# Nanobody substitutions against a DUF5615 domain-containing protein

The target is a DUF5615 domain-containing protein from Candidatus Levybacteria, possibly a single domain of it.

Target sequence: MPRKFHKHKLLLDEGLYPKNVLRRTNNRHNVKHIKHDLNKGGIKDEEVYEIARKQKRIIITYNNDDFRKLAKKSEDTGVIGIAQGITPEELDKRLNSLLSKSSGKSFYGKYTPLSHNG

Starting nanobody, numbered sequentially like the target and not by an antibody scheme: QVQLVESGGGMVQPGGSLRLSCAASGFTDSISRMSWVRRAPGKGPEWVSYIYLLSGSTNYADSVKGRFTISRDNAKNTLYLQMNSLKPEDTALYYCAAFDVIELRIHWGQGTQVTVSS

The predicted pose of the binder on its target:
């Protein structure tokens, strides 16, 4: 049975692996890394949020109180928060699974934790 | 080869303070962030705080927010955790962790014990 697919636009925060580590996710979605692809490492969370808002990208970041607050400010972006101890392989699998279940702007205007395992 | 050595643990009364240190050696530009993680008796690991090495952006677990402060001395390659207003529930083995995006692994120290009791 074919699965419905939506190609999301993602922005990986500076603390995350480069996009090539997340092979499943990178092969299926439009992924940029704030440091490695946009050359904007070392900027504050509010600045990352504004870039994501302008480019309509969903921010992928470790769970963070600042991003929990920021995520509600605009419907032009959203935040997916991940657990500190997640391995690269598990992150890739779970992120790809979450994104495959949703389409359009399902993640926009809110903070979505990735810690849910089903 | 990255090596992390924690120190500064000990016994302290409730309401007291401690400053943990994590001396790093063999560090390369591959480390994206550092964290403090604790393991209380009979419990799994709990992240306490992290810091991004480039931006200096920090975050804290809700249970320690306002009481603990993570910081880093770049010149000495040393991570700190200032722990104030300590409570018995802060009793744990505290680990320093460094996240290596080239080796795709987390480097761990051996931990330093913090015991908060009368």
């Amino acid at each position: 049975m074919p699965r419905k697919f939506h190609k999301h636009k993602l922005l990986l925060d500076e603390g995350l692996y480069p996009k090539n580590v997340l092979r499943r996710t990178n092969n299926r979605h439009n992924v940029k890394h704030i440091k490695h692809d946009l050359n904007k490492g070392g900027i504050k969370d509010e600045e990352v949020y504004e870039i994501a808002r302008k480019q309509k990208r969903i921010i992928i970041t470790y769970n963070n109180d600042d991003f929990r607050k920021l995520a509600k400010k605009s419907e032009d972006t959203g935040v997916i928060g991940i657990a500190q101890g997640i391995t690269p392989e598990e992150l890739d699998k779970r992120l790809n699974s979450l994104l495959s279940k949703s389409s359009g702007k399902s993640f926009y205007g809110k903070y979505t934790p990735l810690s849910h395992n089903g | 080869q990255v090596q992390l050595v924690e120190s500064g643990g000990g016994m302290v009364q409730p309401g007291g303070s401690l400053r943990l240190s994590c001396a790093a050696s063999g560090f390369t530009d591959s480390i994206s962030r550092m964290s403090w993680v604790r393991r209380a008796p009979g419990k799994g690991p709990e992240w306490v705080s992290y810091i991004y090495l480039l931006s200096g952006s920090t975050n804290y677990a809700d249970s320690v927010k306002g009481r603990f402060t993570i910081s880093r001395d770049n010149a000495k390659n040393t991570l700190y955790l200032q722990m104030n207003s300590l409570k018995p529930e802060d009793t744990a083995l505290y680990y320093c962790a460094a996240f290596d995006v080239i080796e795709l692994r987390i480097h761990w120290g051996q931990g330093t014990q913090v015991t908060v009791s009368s």

All structures and effects on binding are computed, and none has been tested experimentally.

## 1. What does p.Arg33Ser do in CDR1?

It is predicted to weaken binding greatly, so the starting design stays. Binder Arg33 hydrogen-bonds to target Tyr62, Gln84 and the Gly15 backbone, and also rests against Tyr62. With serine, the nanobody cannot be placed reliably, perhaps because this side chain is too short to reach Tyr62 and Gln84.

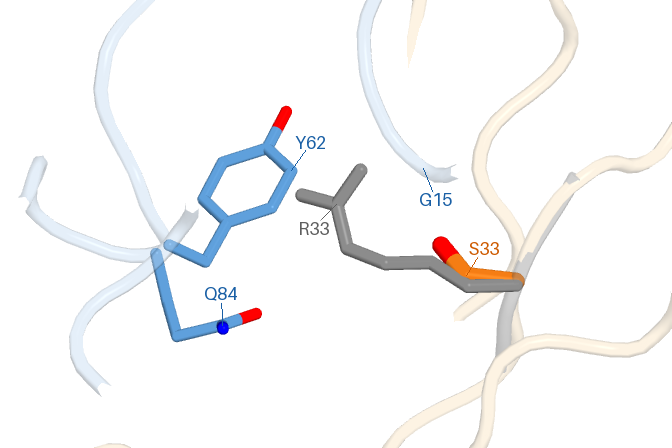
The p.Arg33Ser variant is overlaid on the earlier pose, with the old side chain gray, the new one orange, and target Gly15, Tyr62 and Gln84 blue. Dashes in these pictures mark polar contacts in a single prediction; the text follows the consensus of the predictions, so the two can differ.

## 2. How does p.Leu54Ile fare in CDR2?

Computed binding goes down, and leucine is retained. Binder Leu54 lies against Lys35 in a target helix, while the variant's position is uncertain. Isoleucine is equally large but branches nearer the backbone, which may fit this spot less well.

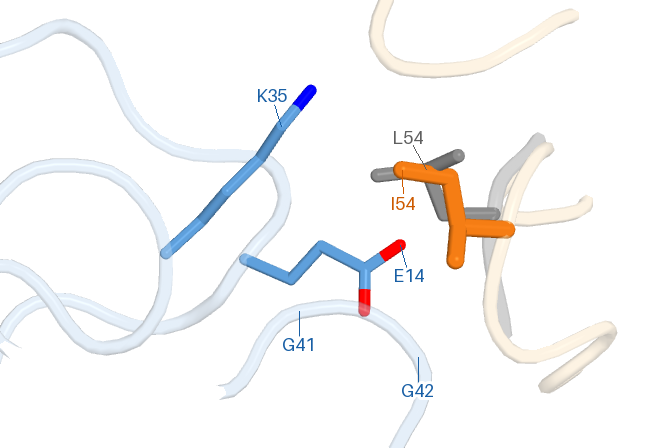
The p.Leu54Ile site is shown with target Glu14, Lys35, Gly41 and Gly42.

## 3. What follows from p.Ser32Tyr in CDR1?

The modelled interaction gets much weaker, so serine stays. Binder Ser32 sits against target Gly15 and hydrogen-bonds to its backbone. The variant has no dependable bound arrangement, but so close an approach to the target loop probably leaves little room for a ring.

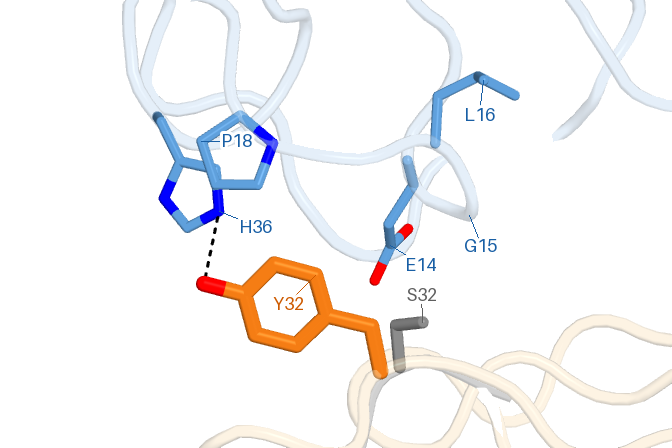
Target Glu14, Gly15, Leu16, Pro18 and His36 are drawn around p.Ser32Tyr.

## 4. What happens with p.Ser55His in CDR2?

The variant is predicted to bind far worse and is set aside. Binder Ser55 hydrogen-bonds to target Glu14 through both backbone and side chain, and nestles against Gly42. Histidine's contacts cannot be assigned, though its ring may crowd these target loops.

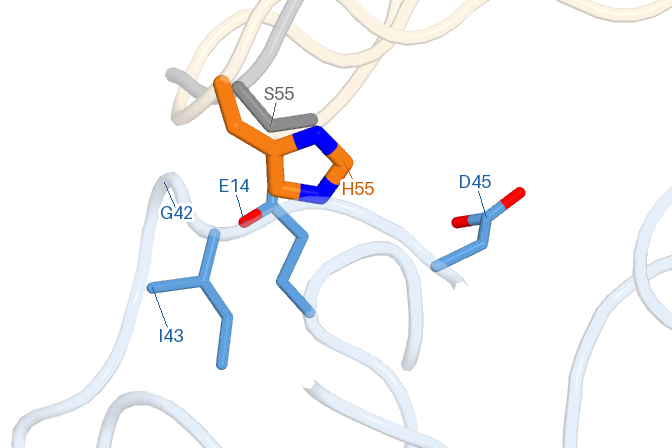
An overlay on the earlier pose shows p.Ser55His with target Glu14, Gly42, Ile43 and Asp45.

## 5. How does p.Tyr50Asn in CDR2 affect binding?

Computed binding drops sharply, and tyrosine is kept. Binder Tyr50 lays its ring against target Tyr62 and Gln84 and hydrogen-bonds to Asn64. No reliable complex emerges with asparagine, which can form hydrogen bonds but probably lacks the necessary reach and surface.

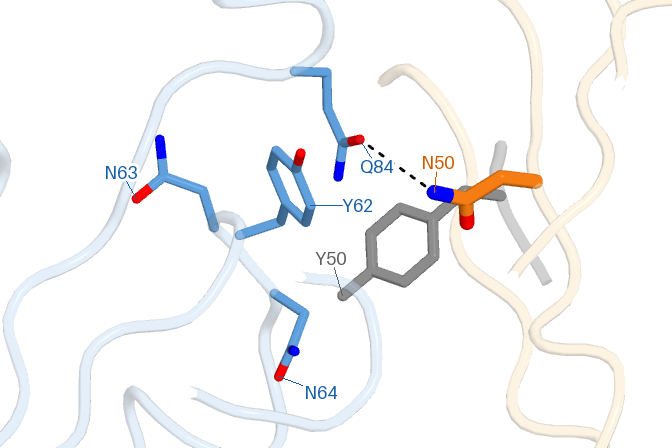
The p.Tyr50Asn substitution appears beside target Tyr62, Asn63, Asn64 and Gln84.

## 6. What about p.Tyr50Thr at the same position?

This is also predicted to weaken binding greatly and is dropped. The variant's placement is uncertain. Threonine keeps a hydroxyl but holds it near the backbone, where it presumably cannot reach target Asn64, and it has no ring to cover Tyr62 and Gln84.

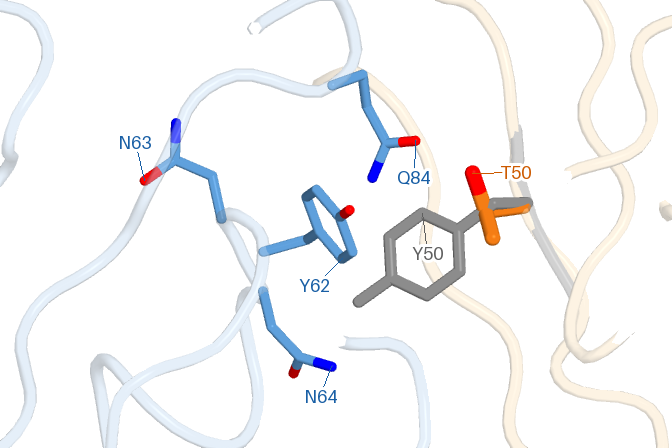
Target Tyr62, Asn63, Asn64 and Gln84 accompany p.Tyr50Thr, superimposed on the earlier pose.

## 7. What does p.Tyr52Asn do in CDR2?

The modelled interaction becomes far weaker, leaving the starting design ahead. Binder Tyr52 lies along the target loop from Asp13 to Gly15 and hydrogen-bonds to Asp13 and Thr61. Asparagine gives no trustworthy complex and is probably too short to span this site.

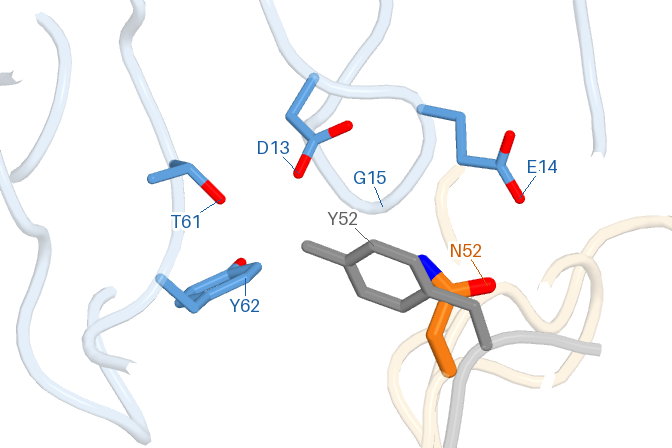
The view of p.Tyr52Asn includes target Asp13, Glu14, Gly15, Thr61 and Tyr62.

## 8. How does p.Ser55Glu fare in CDR2?

The variant is predicted to bind much worse, so serine remains. The new contacts are uncertain, but glutamate would put a negative charge where binder Ser55 hydrogen-bonds to target Glu14. Since histidine also fares poorly, bulk near target Gly42 may matter as well as repulsion.

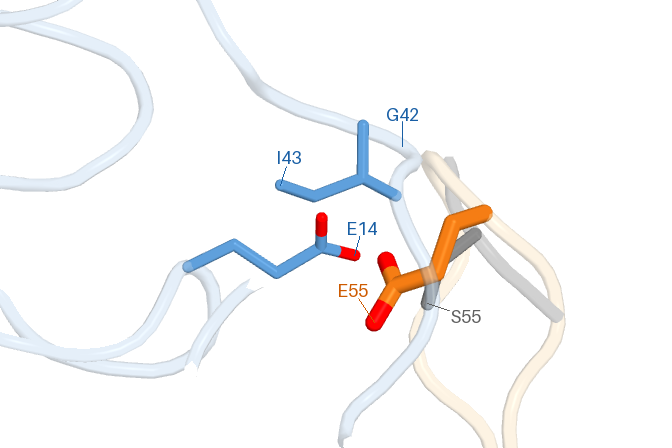
Laid onto the earlier pose, p.Ser55Glu is shown with target Glu14, Gly42 and Ile43.

## 9. What comes of p.Tyr52Arg in CDR2?

Computed binding falls steeply, and the substitution is discarded. A positive charge might seem suited to target Asp13 and Glu14, yet the variant finds no convincing placement. Arginine's long side chain and broad tip may not fit the space that tyrosine occupies.

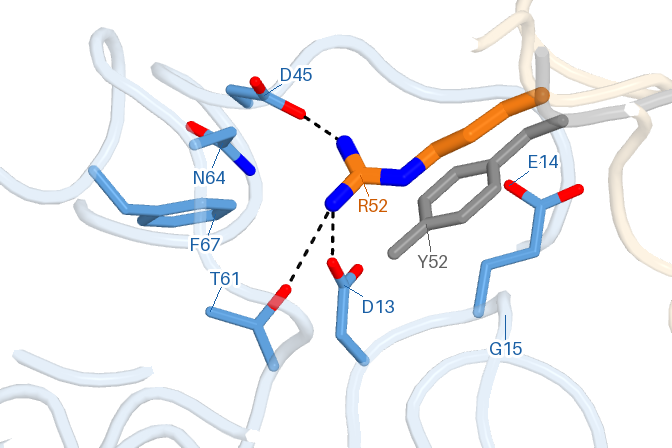
Target residues drawn around p.Tyr52Arg include Asp13, Glu14, Asp45 and Thr61.

## 10. What happens with p.Phe99Thr in CDR3?

It is predicted to strengthen binding, and this variant becomes the best design so far. Binder Phe99 has no consistent target contact, and Thr99 only grazes target Tyr17.

Elsewhere, the binder's Leu54 backbone gains a hydrogen bond to target Glu14. Binder Tyr52 loses its bond to Thr61, binder Ser55 its side-chain bond to Glu14, and binder Asn59 its packing against Asn64. These contacts do not readily explain the gain, though removing a bulky ring may let the binder's loops settle differently.

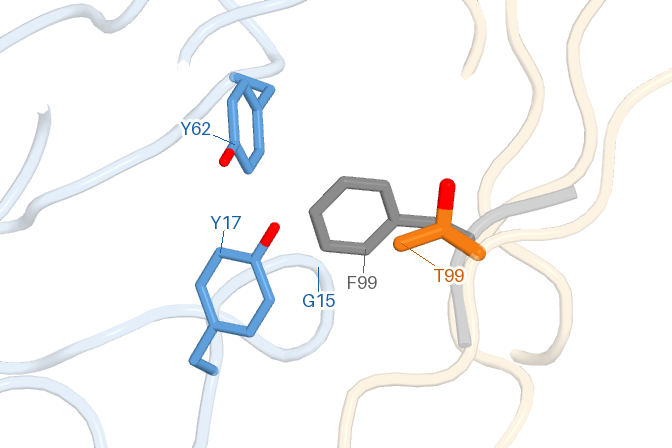
The p.Phe99Thr site is shown with target Gly15, Tyr17 and Tyr62.

## 11. How does p.Tyr52Phe in CDR2 affect binding?

The modelled interaction gets much weaker than in the Thr99 design, which is kept. There, binder Tyr52 lies against target Asp13, Glu14, Gly15 and Tyr62, hydrogen-bonding to Asp13 and the Tyr62 backbone. Phenylalanine lacks only the hydroxyl yet yields no reliable complex, suggesting that the polar tip matters.

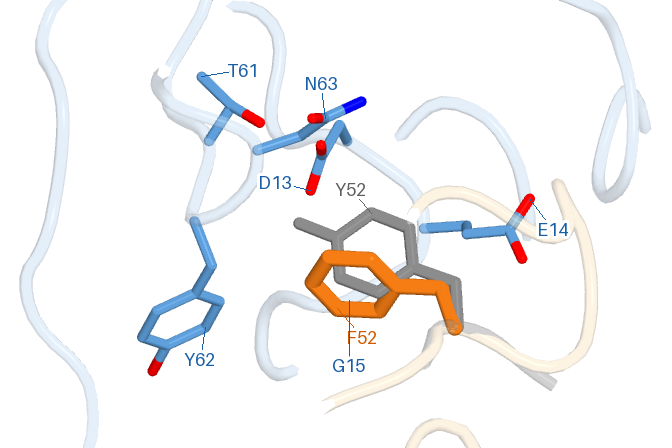
An overlay on the earlier pose shows p.Tyr52Phe with target Asp13 to Gly15 and Thr61 to Asn63.

## 12. What does p.Thr99Gly do in CDR3?

Computed binding goes down sharply, so threonine stays. The variant cannot be placed with confidence, and binder Thr99's faint contact with target Tyr17 hardly explains so large a loss. Glycine may loosen CDR3 or leave a gap that threonine fills without phenylalanine's bulk.

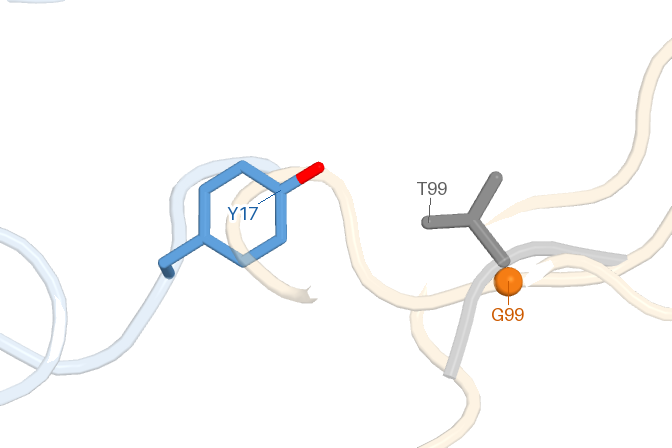
Target Tyr17 is drawn beside p.Thr99Gly, superimposed on the earlier pose.

## 13. What follows from p.Tyr52Lys in CDR2?

Predicted binding is about unchanged, and the best design so far keeps tyrosine. Lysine trades tyrosine's contacts with target Gly15 and Tyr62 for salt bridges to Asp13 and Asp45. It still touches target Glu14, against which binder Leu54 now also packs.

The charge pairing plausibly compensates for the lost ring. Lysine's slimmer tip may fit where arginine's does not, although the arginine trial had Phe99 in place.

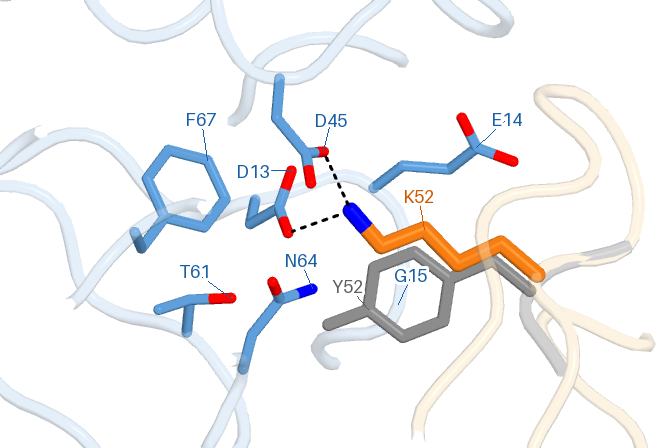
The view of p.Tyr52Lys includes target Asp13, Glu14, Gly15 and Asp45.

## 14. How does p.Tyr50Thr in CDR2 fare alongside Thr99?

The variant is predicted to bind far worse and is not carried forward. In the best design so far, binder Tyr50 hydrogen-bonds to the backbone of target Tyr62 and Asn63 while resting on Tyr62 and Gln84. Threonine again leaves the complex uncertain, probably for lack of reach.

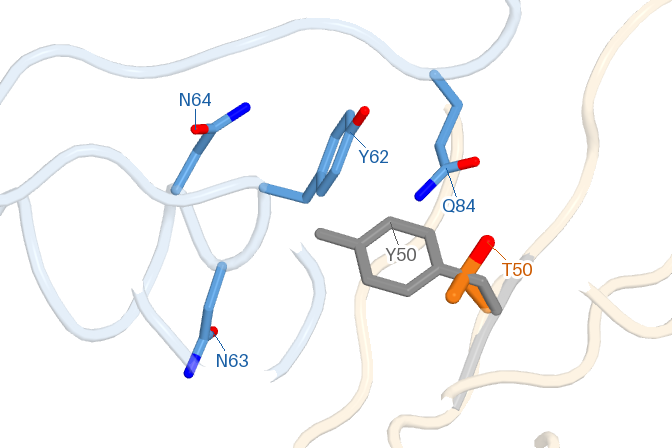
Laid onto the earlier pose, p.Tyr50Thr appears with target Tyr62, Asn63, Asn64 and Gln84.

## 15. What comes of p.Arg33Gln in CDR1?

It is predicted to strengthen binding greatly, and Gln33 joins Thr99 in the best design so far. Glutamine gives up arginine's hydrogen bond to the target Gly15 backbone, keeps the packing against Tyr62 and adds a hydrogen bond to Gln84. Binder Tyr52 also regains its bond to target Thr61.

A neutral, medium-length side chain may suit this spot because it reaches farther than serine and is easier to accommodate than arginine.

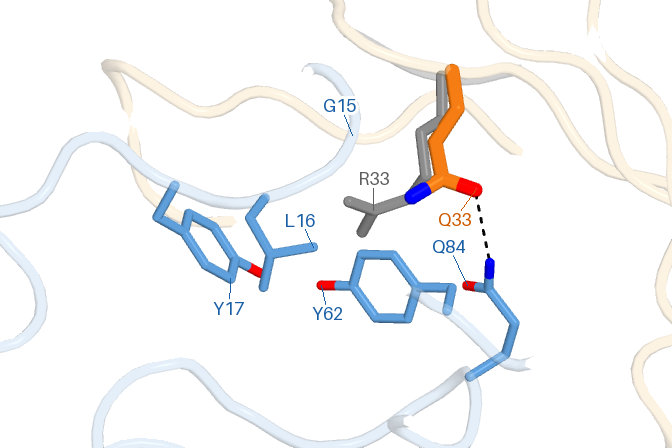
Target Gly15, Leu16, Tyr17, Tyr62 and Gln84 are drawn around p.Arg33Gln.

## 16. What happens with p.Val101Leu in CDR3?

The modelled interaction gets far weaker, so valine is retained. Binder Val101 sits against target Tyr17 and Pro18, whereas leucine meets Leu16 and Tyr17. Binder Ser32 loses both its hydrogen bond and its packing with target Gly15, and binder Tyr52 loses its bond to Thr61. The longer side chain may shift the nanobody enough to disturb the other loops.

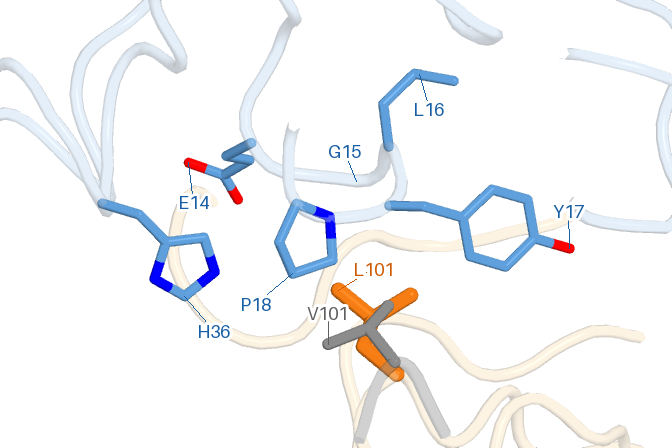
The p.Val101Leu site is shown with target Glu14 to Pro18 and His36.

## 17. What does p.Tyr50Thr in CDR2 do alongside Gln33 and Thr99?

Computed binding falls steeply, and tyrosine stays. Binder Tyr50 still covers target Tyr62 and Gln84 and bonds to the Tyr62 and Asn63 backbone, while the variant has no dependable placement. The same result in three backgrounds suggests that the changes elsewhere do not replace tyrosine's contribution.

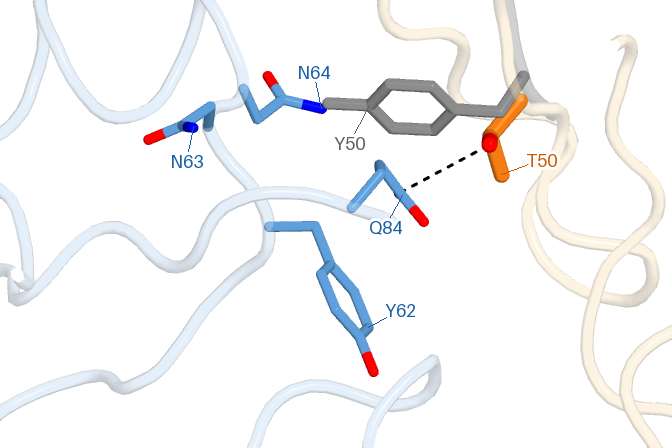
The p.Tyr50Thr substitution appears beside target Tyr62, Asn63, Asn64 and Gln84.

## Which design ranks best overall?

The p.Arg33Gln/p.Phe99Thr design is predicted to bind far better than the start, and its interface is modelled with confidence.

Final sequence: QVQLVESGGGMVQPGGSLRLSCAASGFTDSISQMSWVRRAPGKGPEWVSYIYLLSGSTNYADSVKGRFTISRDNAKNTLYLQMNSLKPEDTALYYCAATDVIELRIHWGQGTQVTVSS

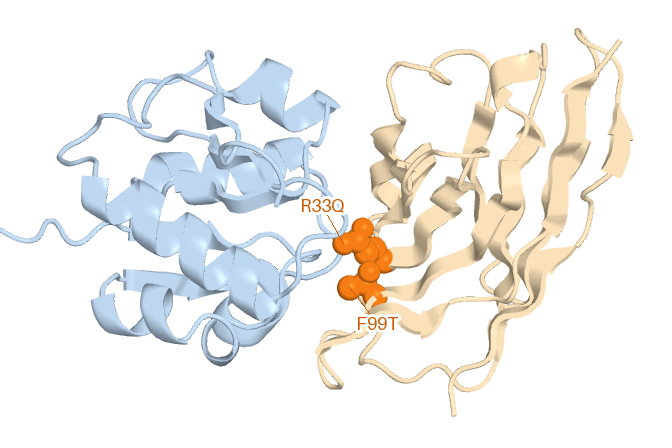
The whole final complex shows the target in pale blue and the binder in pale orange, with the p.Arg33Gln/p.Phe99Thr side chains as orange spheres.

## What does this target want from a binder?

The predictions favor side chains that combine packing with hydrogen bonding around target Tyr62 and Gln84, namely tyrosine at binder position 50 and glutamine at 33. Near target Asp13, they favor a long side chain with a well-placed polar tip at binder position 52, either tyrosine or, about equally, lysine.

Along the target's loops, they favor small serines at binder positions 32 and 55 and a compact valine at 101. Leucine is preferred to isoleucine at 54, and threonine to phenylalanine or glycine at 99. The final model also has salt bridges from binder Asp29 to target Lys35 and from binder Lys65 to target Asp65, plus packing by binder Trp47 and Leu104, though no trial probes these.

In the binder, the predictions argue against short side chains at 33, 50 and 52, phenylalanine or arginine at 52, and added bulk at 32, 55 and 101.